Side-chain requirements for an antibody Fv against a bacterial metal-binding protein

The target is a bacterial metal-binding protein, or possibly one domain of it, with the sequence: MVHGHEVLHMMEGNNYSTKEGLVQAIISKFGPDERFYTCSAEGMTAEELVDFLEVRGKFMPSGNEDFTVDTTKICNH

The starting binder is an antibody Fv, made of heavy-chain (HC) and light-chain (LC) variable domains: VH: QVQLVQSGAEVKKPGASVKVSCKAFGYTFTRSLIHWVRQAPGQGLEWVGWINPDDGETKYAQKFQGRVTMTRDTSISTAYMELSRLRSDDTAVYYCARLVAFETPTNPTVWGQGTMVTVSS VL: DIQMTQSPSSVSASVGDRVTIACRASQDISNYLNWYQQRPGKAPQLLIYAASKLASGVPSRFSGSGSGTDFTLTINSLQPEDFATYYCQQSFDLPLTFGGGTKLEIK

The predicted pose of the binder on its target:
């Protein structure tokens, strides 16, 4: 089970045009059968995680109607 | 079948500690969080915290910070919650649980049967 | 912390009735809302996840609705086995928090 922070770190320095494109990037990196968790929610598919991270305000515009991670919203150690 | 089985009831005096166990069956223990939730007699449910059995990371509700310790032994698929400096208002049933946001038949939400902890003089 | 307010705190109803239980969150939690049933002396059991989706094995007479701050559990055609206490719980942010419960009594 992969923590959502690892997805936020994957997004750093990259741009995405759609949520579906982000979901496919997650699947490519972690595998299609992987499940994800955050501090408050677990057992999520990649699509469910992307929706959760969006409603938690983890994304920001990055130009040309693309988006990326808001690095000020990553909880780092 | 996914199941969580807890240790038996405990009676403690104020100031003592209690350690409750929670053994997992029917899934890979390290691939899911174990939550602890308590319920005082006649009262509602209160989240205590969780442990990630893979790396041992914990999160505790602020109310329990400094008094609760959650641990695990992956060799026997067992999580533990220890609560110290017990007081009478710690009297409750303590549950362990898998609490998934999006349940599936292969990844269900499951609760242990509960462990009654009674704190009395 | 996200406060979850349930109403009513108790309800008495007859077999065959339709019962509605409300849950309000102190902030927008999108659809990250679960409903549990707890029968006397038993652990809670998941009924509804993601505000509106039935957990495995839950009868179709149970339904959930809502998003944001206002959520509803509905039991259509109440059965004797539905005597229990019902709790909502949010999974949007820590600490996980539960509503105060609604005790359903069947006559």
């Amino acid at each position: 089970m992969v923590h959502g922070h690892e997805v936020l770190h994957m997004m750093e320095g990259n741009n995405y045009s759609t949520k579906e494109g982000l979901v496919q990037a997650i699947i490519s990196k972690f595998g299609p059968d992987e499940r994800f968790y955050t501090c408050s929610a677990e057992g999520m598919t990649a699509e469910e995680l992307v929706d959760f991270l969006e409603v938690r305000g983890k994304f920001m515009p990055s130009g040309n109607e693309d988006f990326t991670v808001d690095t000020t919203k990553i909880c780092n150690h | 079948q996914v199941q969580l089985v807890q240790s038996g009831a405990e009676v403690k005096k104020p100031g003592a500690s209690v350690k409750v166990s929670c053994k997992a069956f029917g899934y890979t223990f390290t691939r899911s969080l174990i939550h602890w939730v308590r319920q005082a007699p006649g009262q509602g449910l209160e989240w205590v915290g969780w442990i990630n059995p893979d790396d041992g990371e914990t999160k505790y509700a602020q109310k329990f910070q400094g008094r609760v310790t959650m641990t695990r032994d992956t060799s026997i698929s067992t999580a533990y919650m220890e609560l110290s400096r017990l007081r009478s208002d710690d009297t409750a049933v303590y549950y362990c649980a898998r609490l998934v946001a999006f349940e599936t038949p292969t990844n269900p939400t499951v609760w242990g049967q509960g462990t009654m902890v009674t704190v009395s003089s | 912390d996200i406060q979850m307010t349930q109403s009513p705190s108790s309800v008495s109803a007859s077999v065959g009735d339709r019962v509605t239980i409300a849950c309000r969150a102190s902030q927008d939690i999108s659809n990250y809302l679960n409903w549990y049933q707890q029968r006397p002396g038993k652990a809670p059991q998941l009924l509804i996840y993601a505000a509106s989706k039935l957990a495995s094995g839950v009868p179709s007479r149970f339904s959930g609705s809502g998003s944001g701050t206002d959520f509803t559990l509905t039991i259509n055609s109440l059965q004797p086995e539905d005597f229990a206490t019902y709790y909502c719980q949010q999974s949007f942010d820590l600490p996980l928090t539960f509503g105060g419960g609604t005790k359903l009594e069947i006559k």

The site has a loop region, centred on target Y37 to M44 and joined by M1, and a helical region that includes target E48, F52, V55 and R56. In the starting design, the HC gathers around target Y37 and E42 and reaches across to M44 and E48, while the LC covers target S40 and the helical surface from F52 to R56. Binder residues always carry an HC or LC label, and numbering is sequential along each chain. All structures and binding effects described here come from prediction, and none has been measured. Each mutant is made from the best design so far, called the working design, and compared with it.

The first mutation is Y to S at LC position 32, in CDR-L1. The tyrosine lies against target F52 and V55 and hydrogen bonds to the F52 backbone. The mutant is expected to be a much weaker binder, and it cannot be placed reliably on the target. Serine is probably too short to cover this hydrophobic patch or reach the backbone with its hydroxyl.

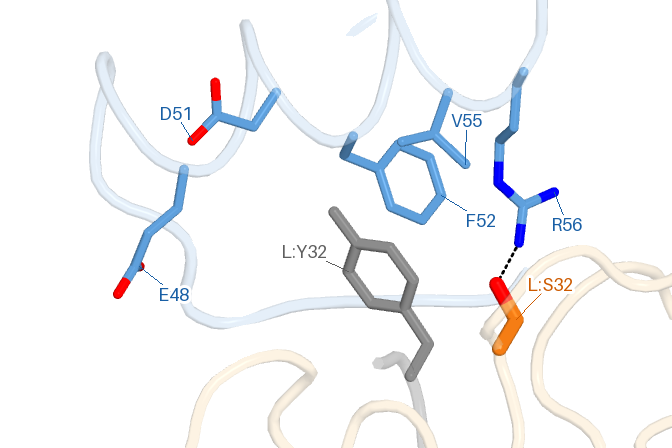
Y to S at LC position 32, with the old side chain in gray, the new one in orange, and target residues including F52 and V55 in blue. These views use one predicted model apiece and draw its polar contacts as dashes; the text goes by what most predictions agree on, which may be fewer bonds.

In CDR-L3, L to A at LC position 94 shortens a side chain that rests on target C39 and S40. This is expected to enhance affinity, and the mutant becomes the working design. The alanine still touches C39. Elsewhere, HC W50 gains packing against target Y37, HC E57 hydrogen bonds to the same tyrosine, and the LC D93 backbone bonds to target S40, although HC A101 loses its contact with target A41. The smaller residue may let the target loop settle more closely between the two chains.

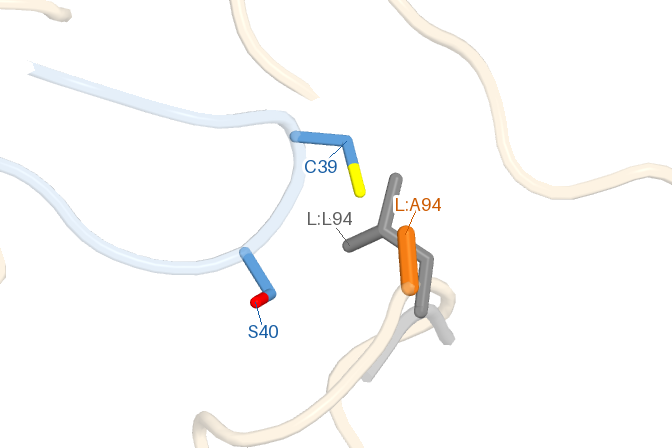
L to A at LC position 94, beside target C39 and S40.

The next mutant carries S to M at LC position 30, where the CDR-L1 serine contacts target V55. It comes out far behind in the prediction, with no dependable binding geometry. Although methionine could in principle pack well against valine, there may be too little room here for its length.

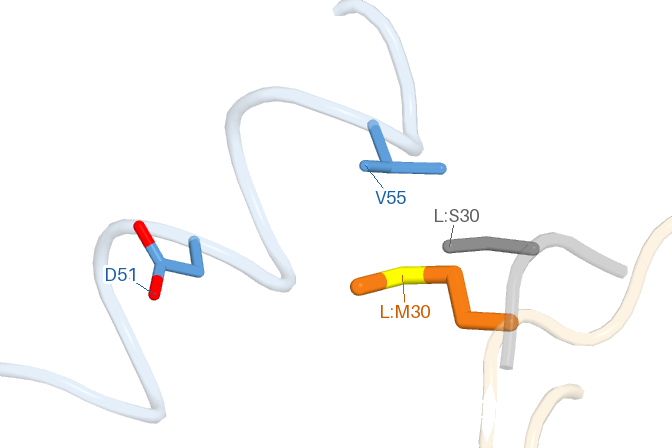
S to M at LC position 30, beside target D51 and V55.

L to I at HC position 33 alters a CDR-H1 residue that nestles among target M1, Y37 and E42 and hydrogen bonds to E42 through its backbone. The mutation is expected to reduce affinity sharply, and the arrangement of the complex becomes uncertain. Since the two residues are isomers, shape is the likely cause: isoleucine branches next to the backbone, where it could disturb both the packing and the hydrogen bond.

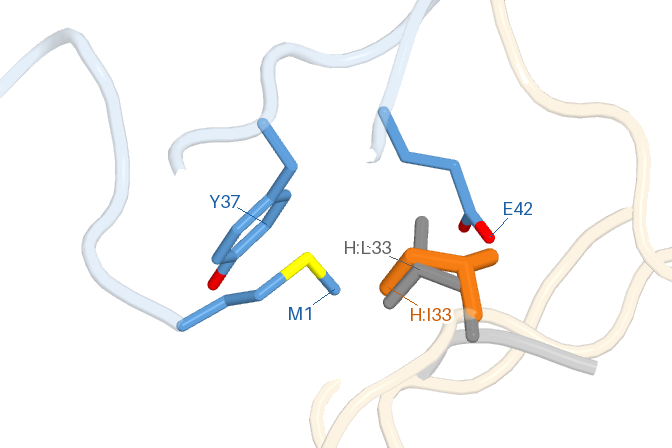
L to I at HC position 33, with target M1, Y37 and E42.

In CDR-H3, V to Y at HC position 100 replaces a valine that only grazes target E42. A much weaker binder is predicted. The tyrosine lies against target E42 and G43, and HC A101 regains contact with target A41, but the hydrogen bond from HC S32 to E42 disappears. The ring may crowd the glutamate at a cost that outweighs the added packing.

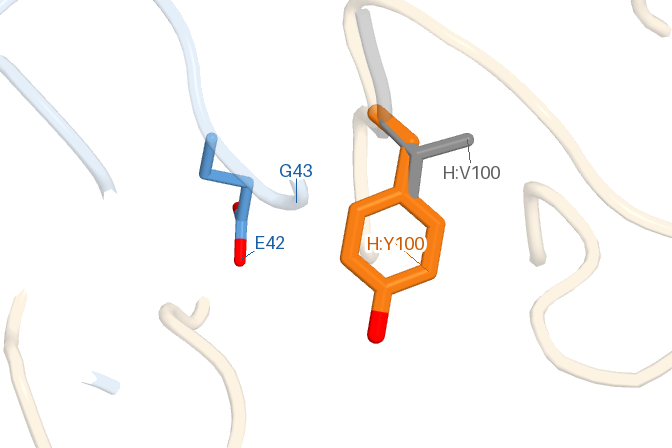
V to Y at HC position 100, with target E42 and G43.

Another mutant changes the same valine, with its marginal contact to target E42, by V to T at HC position 100. Predicted affinity is essentially unchanged, and the working design keeps valine. The threonine hydrogen bonds to the E42 backbone, and HC A101 again meets target A41. Threonine closely matches valine in shape, and its new bond may only repay the cost of taking a hydroxyl out of water.

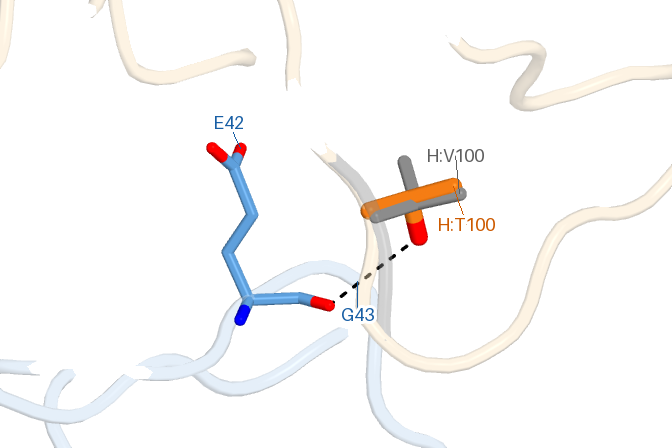
V to T at HC position 100, with target E42 and G43.

L to M at HC position 33 puts an unbranched, flexible chain in place of the leucine that contacts target M1, Y37 and E42. This mutant falls far behind in the prediction and yields no trustworthy model of the interface. Together with the isoleucine result, this suggests that hydrophobicity and similar size are insufficient, and that the fit depends on leucine's particular shape.

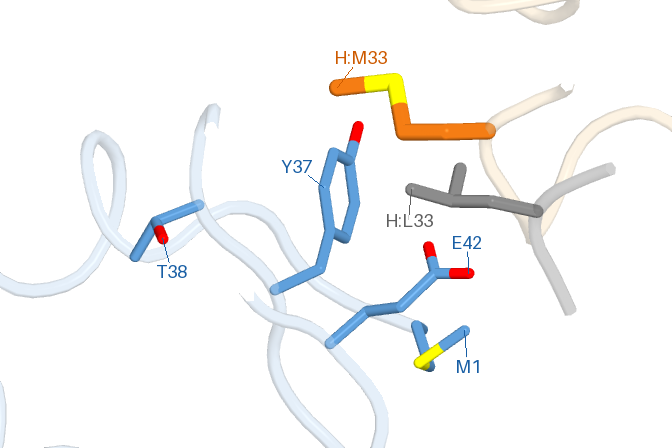
L to M at HC position 33, with target M1, Y37, T38 and E42.

Y to R at LC position 32 exchanges the ring lying on target F52 and V55 for a long, positively charged side chain. The mutation is expected to reduce affinity greatly, and its contacts cannot be assigned with confidence. Target E48 and D51 are nearby, but their negative charge apparently offers no adequate compensation. Both serine and arginine lack the aromatic ring that this patch seems to prefer.

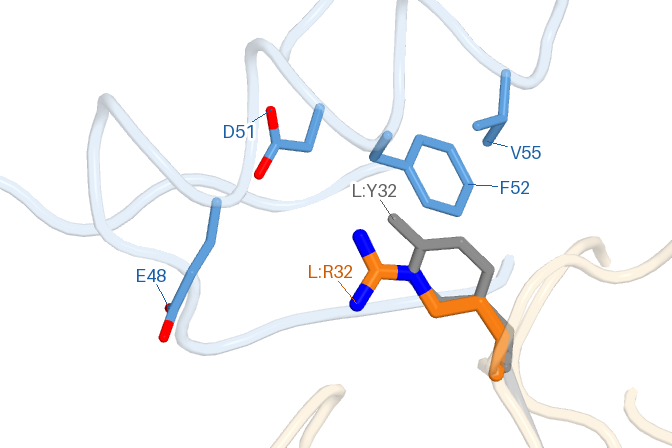
Y to R at LC position 32, overlaid on the earlier design's pose, with target E48, D51, F52 and V55.

R to K at HC position 31 preserves a positive charge in CDR-H1. The arginine forms a salt bridge with target E34 in the starting design, but in the working design it merely brushes target M1. The mutant is expected to be a stronger binder and becomes the working design, now carrying HC K31 alongside LC A94. Lysine makes the same faint contact with M1, so the contacts do not explain the gain.

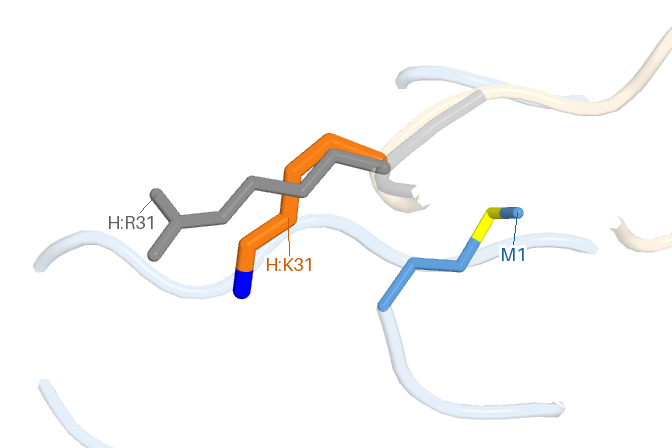
R to K at HC position 31, near target M1.

F to A at HC position 102 removes a CDR-H3 ring that sits against target M44 and E48. The mutant comes out far behind in the prediction. Alanine loses M44 and scarcely reaches E48, with no new contact to compensate. The phenylalanine probably contributes by burying the methionine and the nonpolar part of the glutamate side chain.

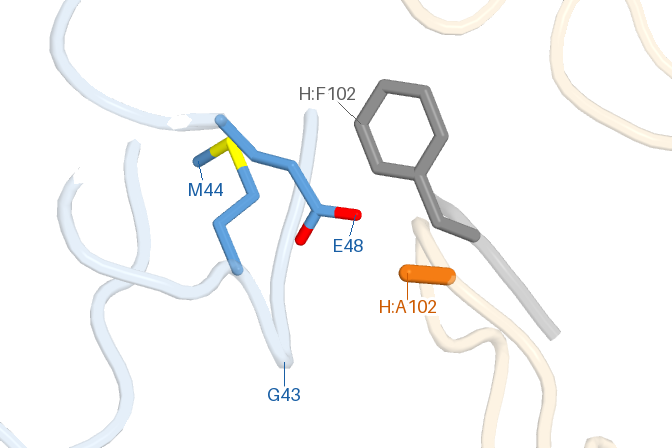
F to A at HC position 102, with target G43, M44 and E48.

Further along CDR-H3, P to E at HC position 105 changes a residue that has no persistent contact with the target. The prediction puts the mutant about level with the working design, so proline stays. Glutamate likewise finds no lasting partner, which probably explains why so different a side chain is tolerated.

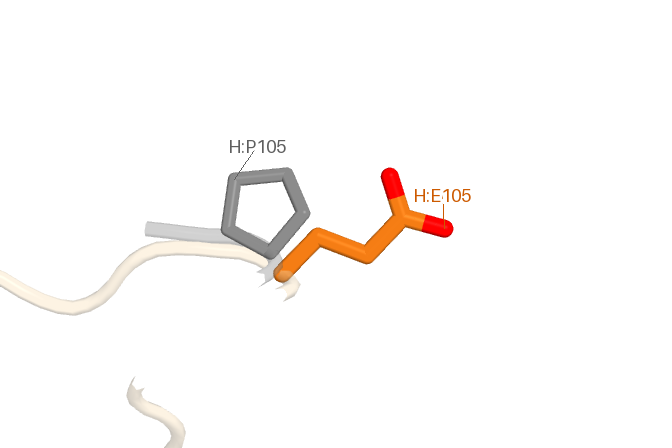
P to E at HC position 105, with no target residue close enough to be shown.

V to R at HC position 100 introduces a positive charge where valine lightly touches target E42. The mutant is expected to be a much weaker binder. This is despite a salt bridge from the arginine to E42 and renewed packing of HC A101 on target A41. In the working design E42 already has hydrogen-bonding partners in CDR-H1, so a further partner may add too little to pay for accommodating a large, charged group.

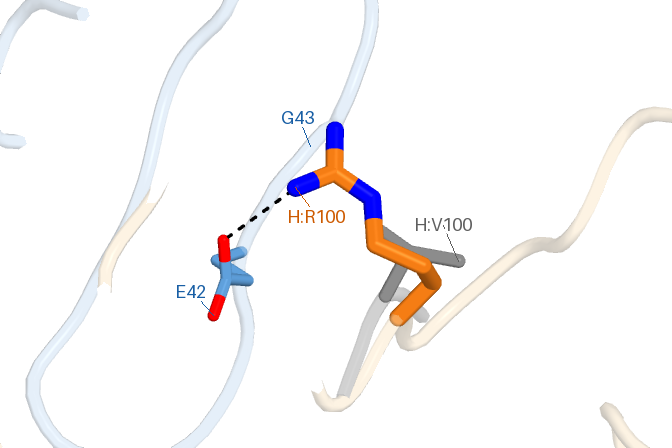
V to R at HC position 100, with target E42 and G43.

V to H at HC position 100 places a compact polar ring at the same glancing contact with target E42. A large reduction in affinity is expected. Histidine presses against E42, while across the interface LC S30 loses contact with target V55. As with tyrosine and arginine, extra bulk is the likely difficulty, here perhaps shifting how the Fv sits.

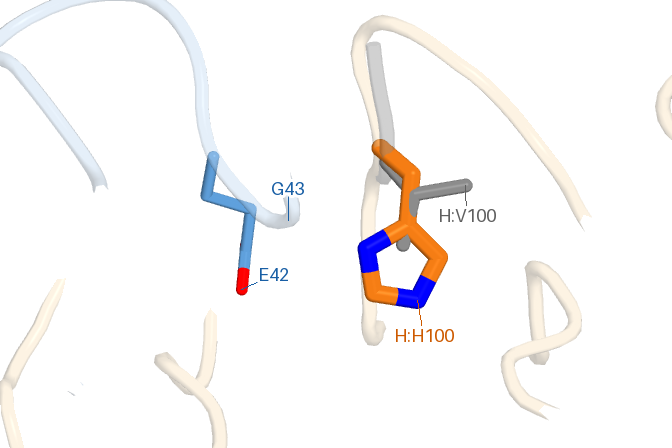
V to H at HC position 100, with target E42 and G43.

The neighbouring mutation, A to I at HC position 101, enlarges a residue whose backbone hydrogen bonds to the backbone of target E42. It comes out far behind in the prediction. Isoleucine keeps that bond and adds packing against target A41 and M44, so the contacts alone do not account for the loss. One possibility is that the branched side chain strains a closely fitted part of CDR-H3.

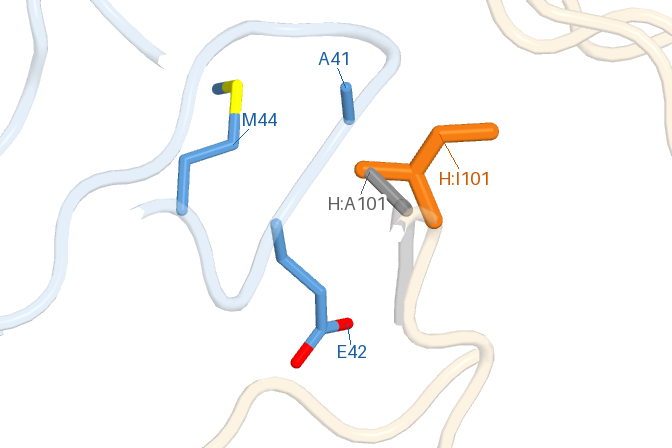
A to I at HC position 101, with target A41, E42 and M44.

L to T at HC position 99 substitutes a smaller, polar residue for a leucine that only just reaches target E42. The mutation is expected to reduce affinity substantially, and no well-defined complex emerges. With so little direct contact to lose, the leucine may matter mainly as a support for the shape of CDR-H3.

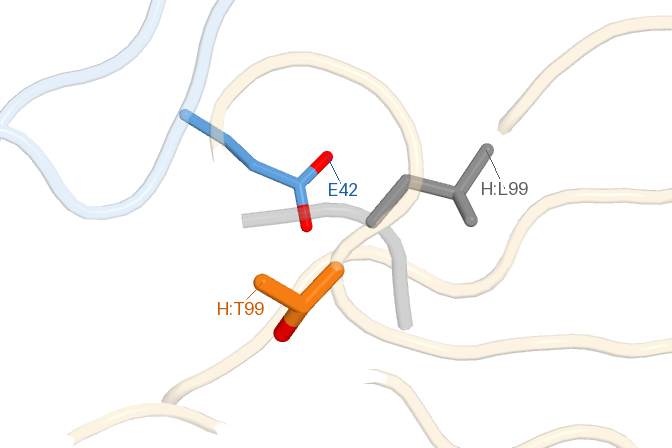
L to T at HC position 99, near target E42.

In CDR-L3, S to N at LC position 91 changes a residue that hydrogen bonds through its backbone to target S40. The mutant comes out ahead in the prediction, and LC N91 joins LC A94 and HC K31 in the working design. Asparagine keeps the same backbone bond and adds no target contact. It might steady the binder's own loop, but the contacts leave the reason open.

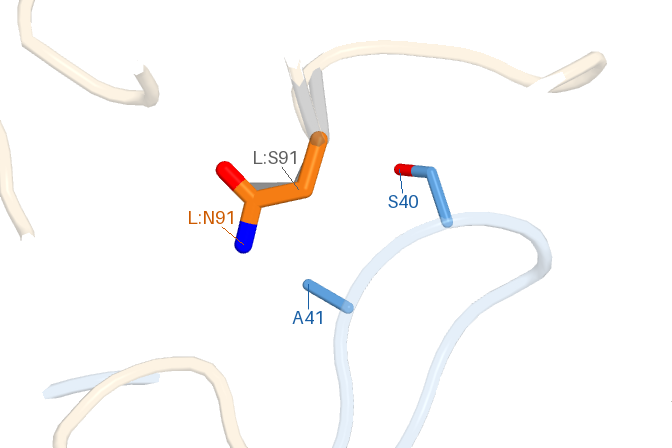
S to N at LC position 91, beside target S40 and A41.

V to Y at HC position 100 is then repeated in this updated background, where valine still only skims target E42. The mutant is expected to be a far weaker binder. Tyrosine packs against E42, the bond from HC S32 to E42 is again lost, and HC N52 no longer rests on target M1. The recurrence supports the inference that this large ring disturbs the glutamate's surroundings.

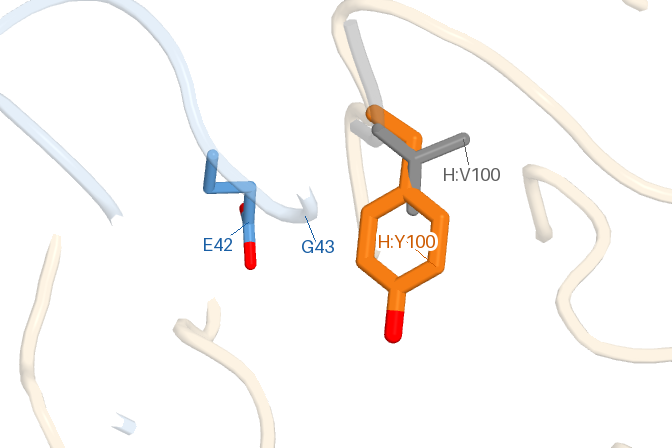
V to Y at HC position 100, shown with target E42 and G43.

V to T at HC position 100 is also repeated, replacing the same lightly engaged valine beside target E42. Affinity is expected to remain about the same, and valine is retained. This time threonine only brushes target E42 and G43, while HC A101 contacts target A41 and HC N107 hydrogen bonds to the target G43 backbone. In both backgrounds, keeping a small, branched shape appears to matter more than which extra contacts form.

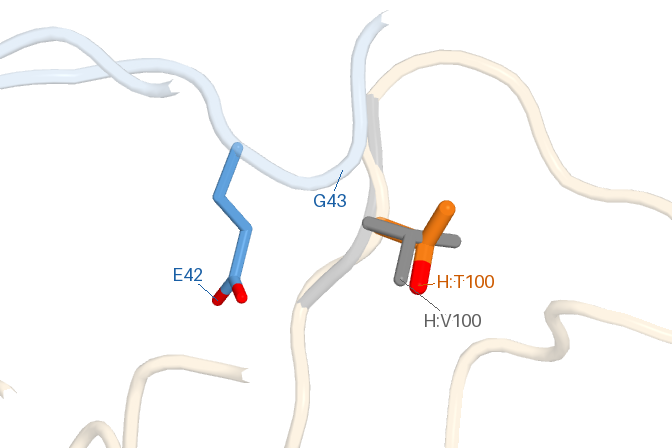
V to T at HC position 100, shown with target E42 and G43.

The best design overall combines L to A at LC position 94, R to K at HC position 31 and S to N at LC position 91. It is expected to be a much stronger binder than the starting Fv, and its interface is modelled with confidence. Its sequence is: VH: QVQLVQSGAEVKKPGASVKVSCKAFGYTFTKSLIHWVRQAPGQGLEWVGWINPDDGETKYAQKFQGRVTMTRDTSISTAYMELSRLRSDDTAVYYCARLVAFETPTNPTVWGQGTMVTVSS VL: DIQMTQSPSSVSASVGDRVTIACRASQDISNYLNWYQQRPGKAPQLLIYAASKLASGVPSRFSGSGSGTDFTLTINSLQPEDFATYYCQQNFDAPLTFGGGTKLEIK

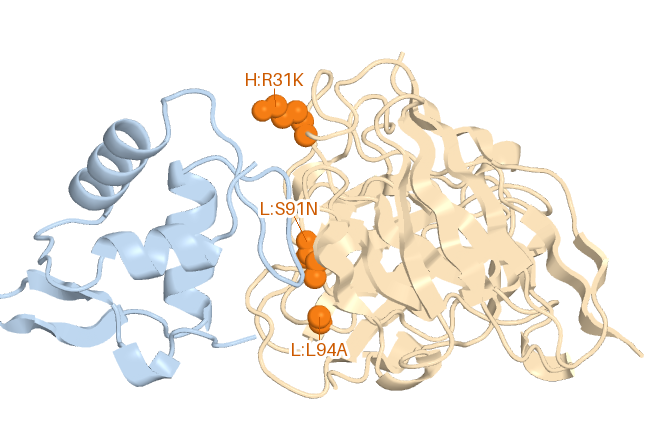
The whole final complex, with the target in pale blue, the binder in pale orange and the side chains that differ from the start as orange spheres.

The predictions favor a binder that holds the target's loop through closely fitted hydrogen bonds. Target E42 is engaged by HC S32 and H35 and by the backbones of HC L33 and A101. Target Y37 bonds to HC N52 and E57, HC W50 lies against target Y37 and C39, and the backbone of LC positions 91 to 93 holds target S40. LC D93 adds a salt bridge to target R56. Many of these binder residues are never mutated, so their individual weight is untested. The clearest side-chain preferences are for leucine at HC position 33, phenylalanine at HC position 102 against target M44 and E48, and tyrosine at LC position 32 against target F52 and V55. Leucine is also preferred to threonine at HC position 99.

Around these anchors, the predictions mostly favor small residues: alanine at LC position 94 and HC position 101, serine at LC position 30, and valine or threonine at HC position 100. Lysine at HC position 31 and asparagine at LC position 91 are favored without making new contacts. The changes to avoid are removing the aromatic anchors, reshaping HC L33, and adding bulk at LC position 30 or HC positions 100 and 101. At those two HC positions, larger residues lower the predicted affinity even when they bring more packing or a salt bridge.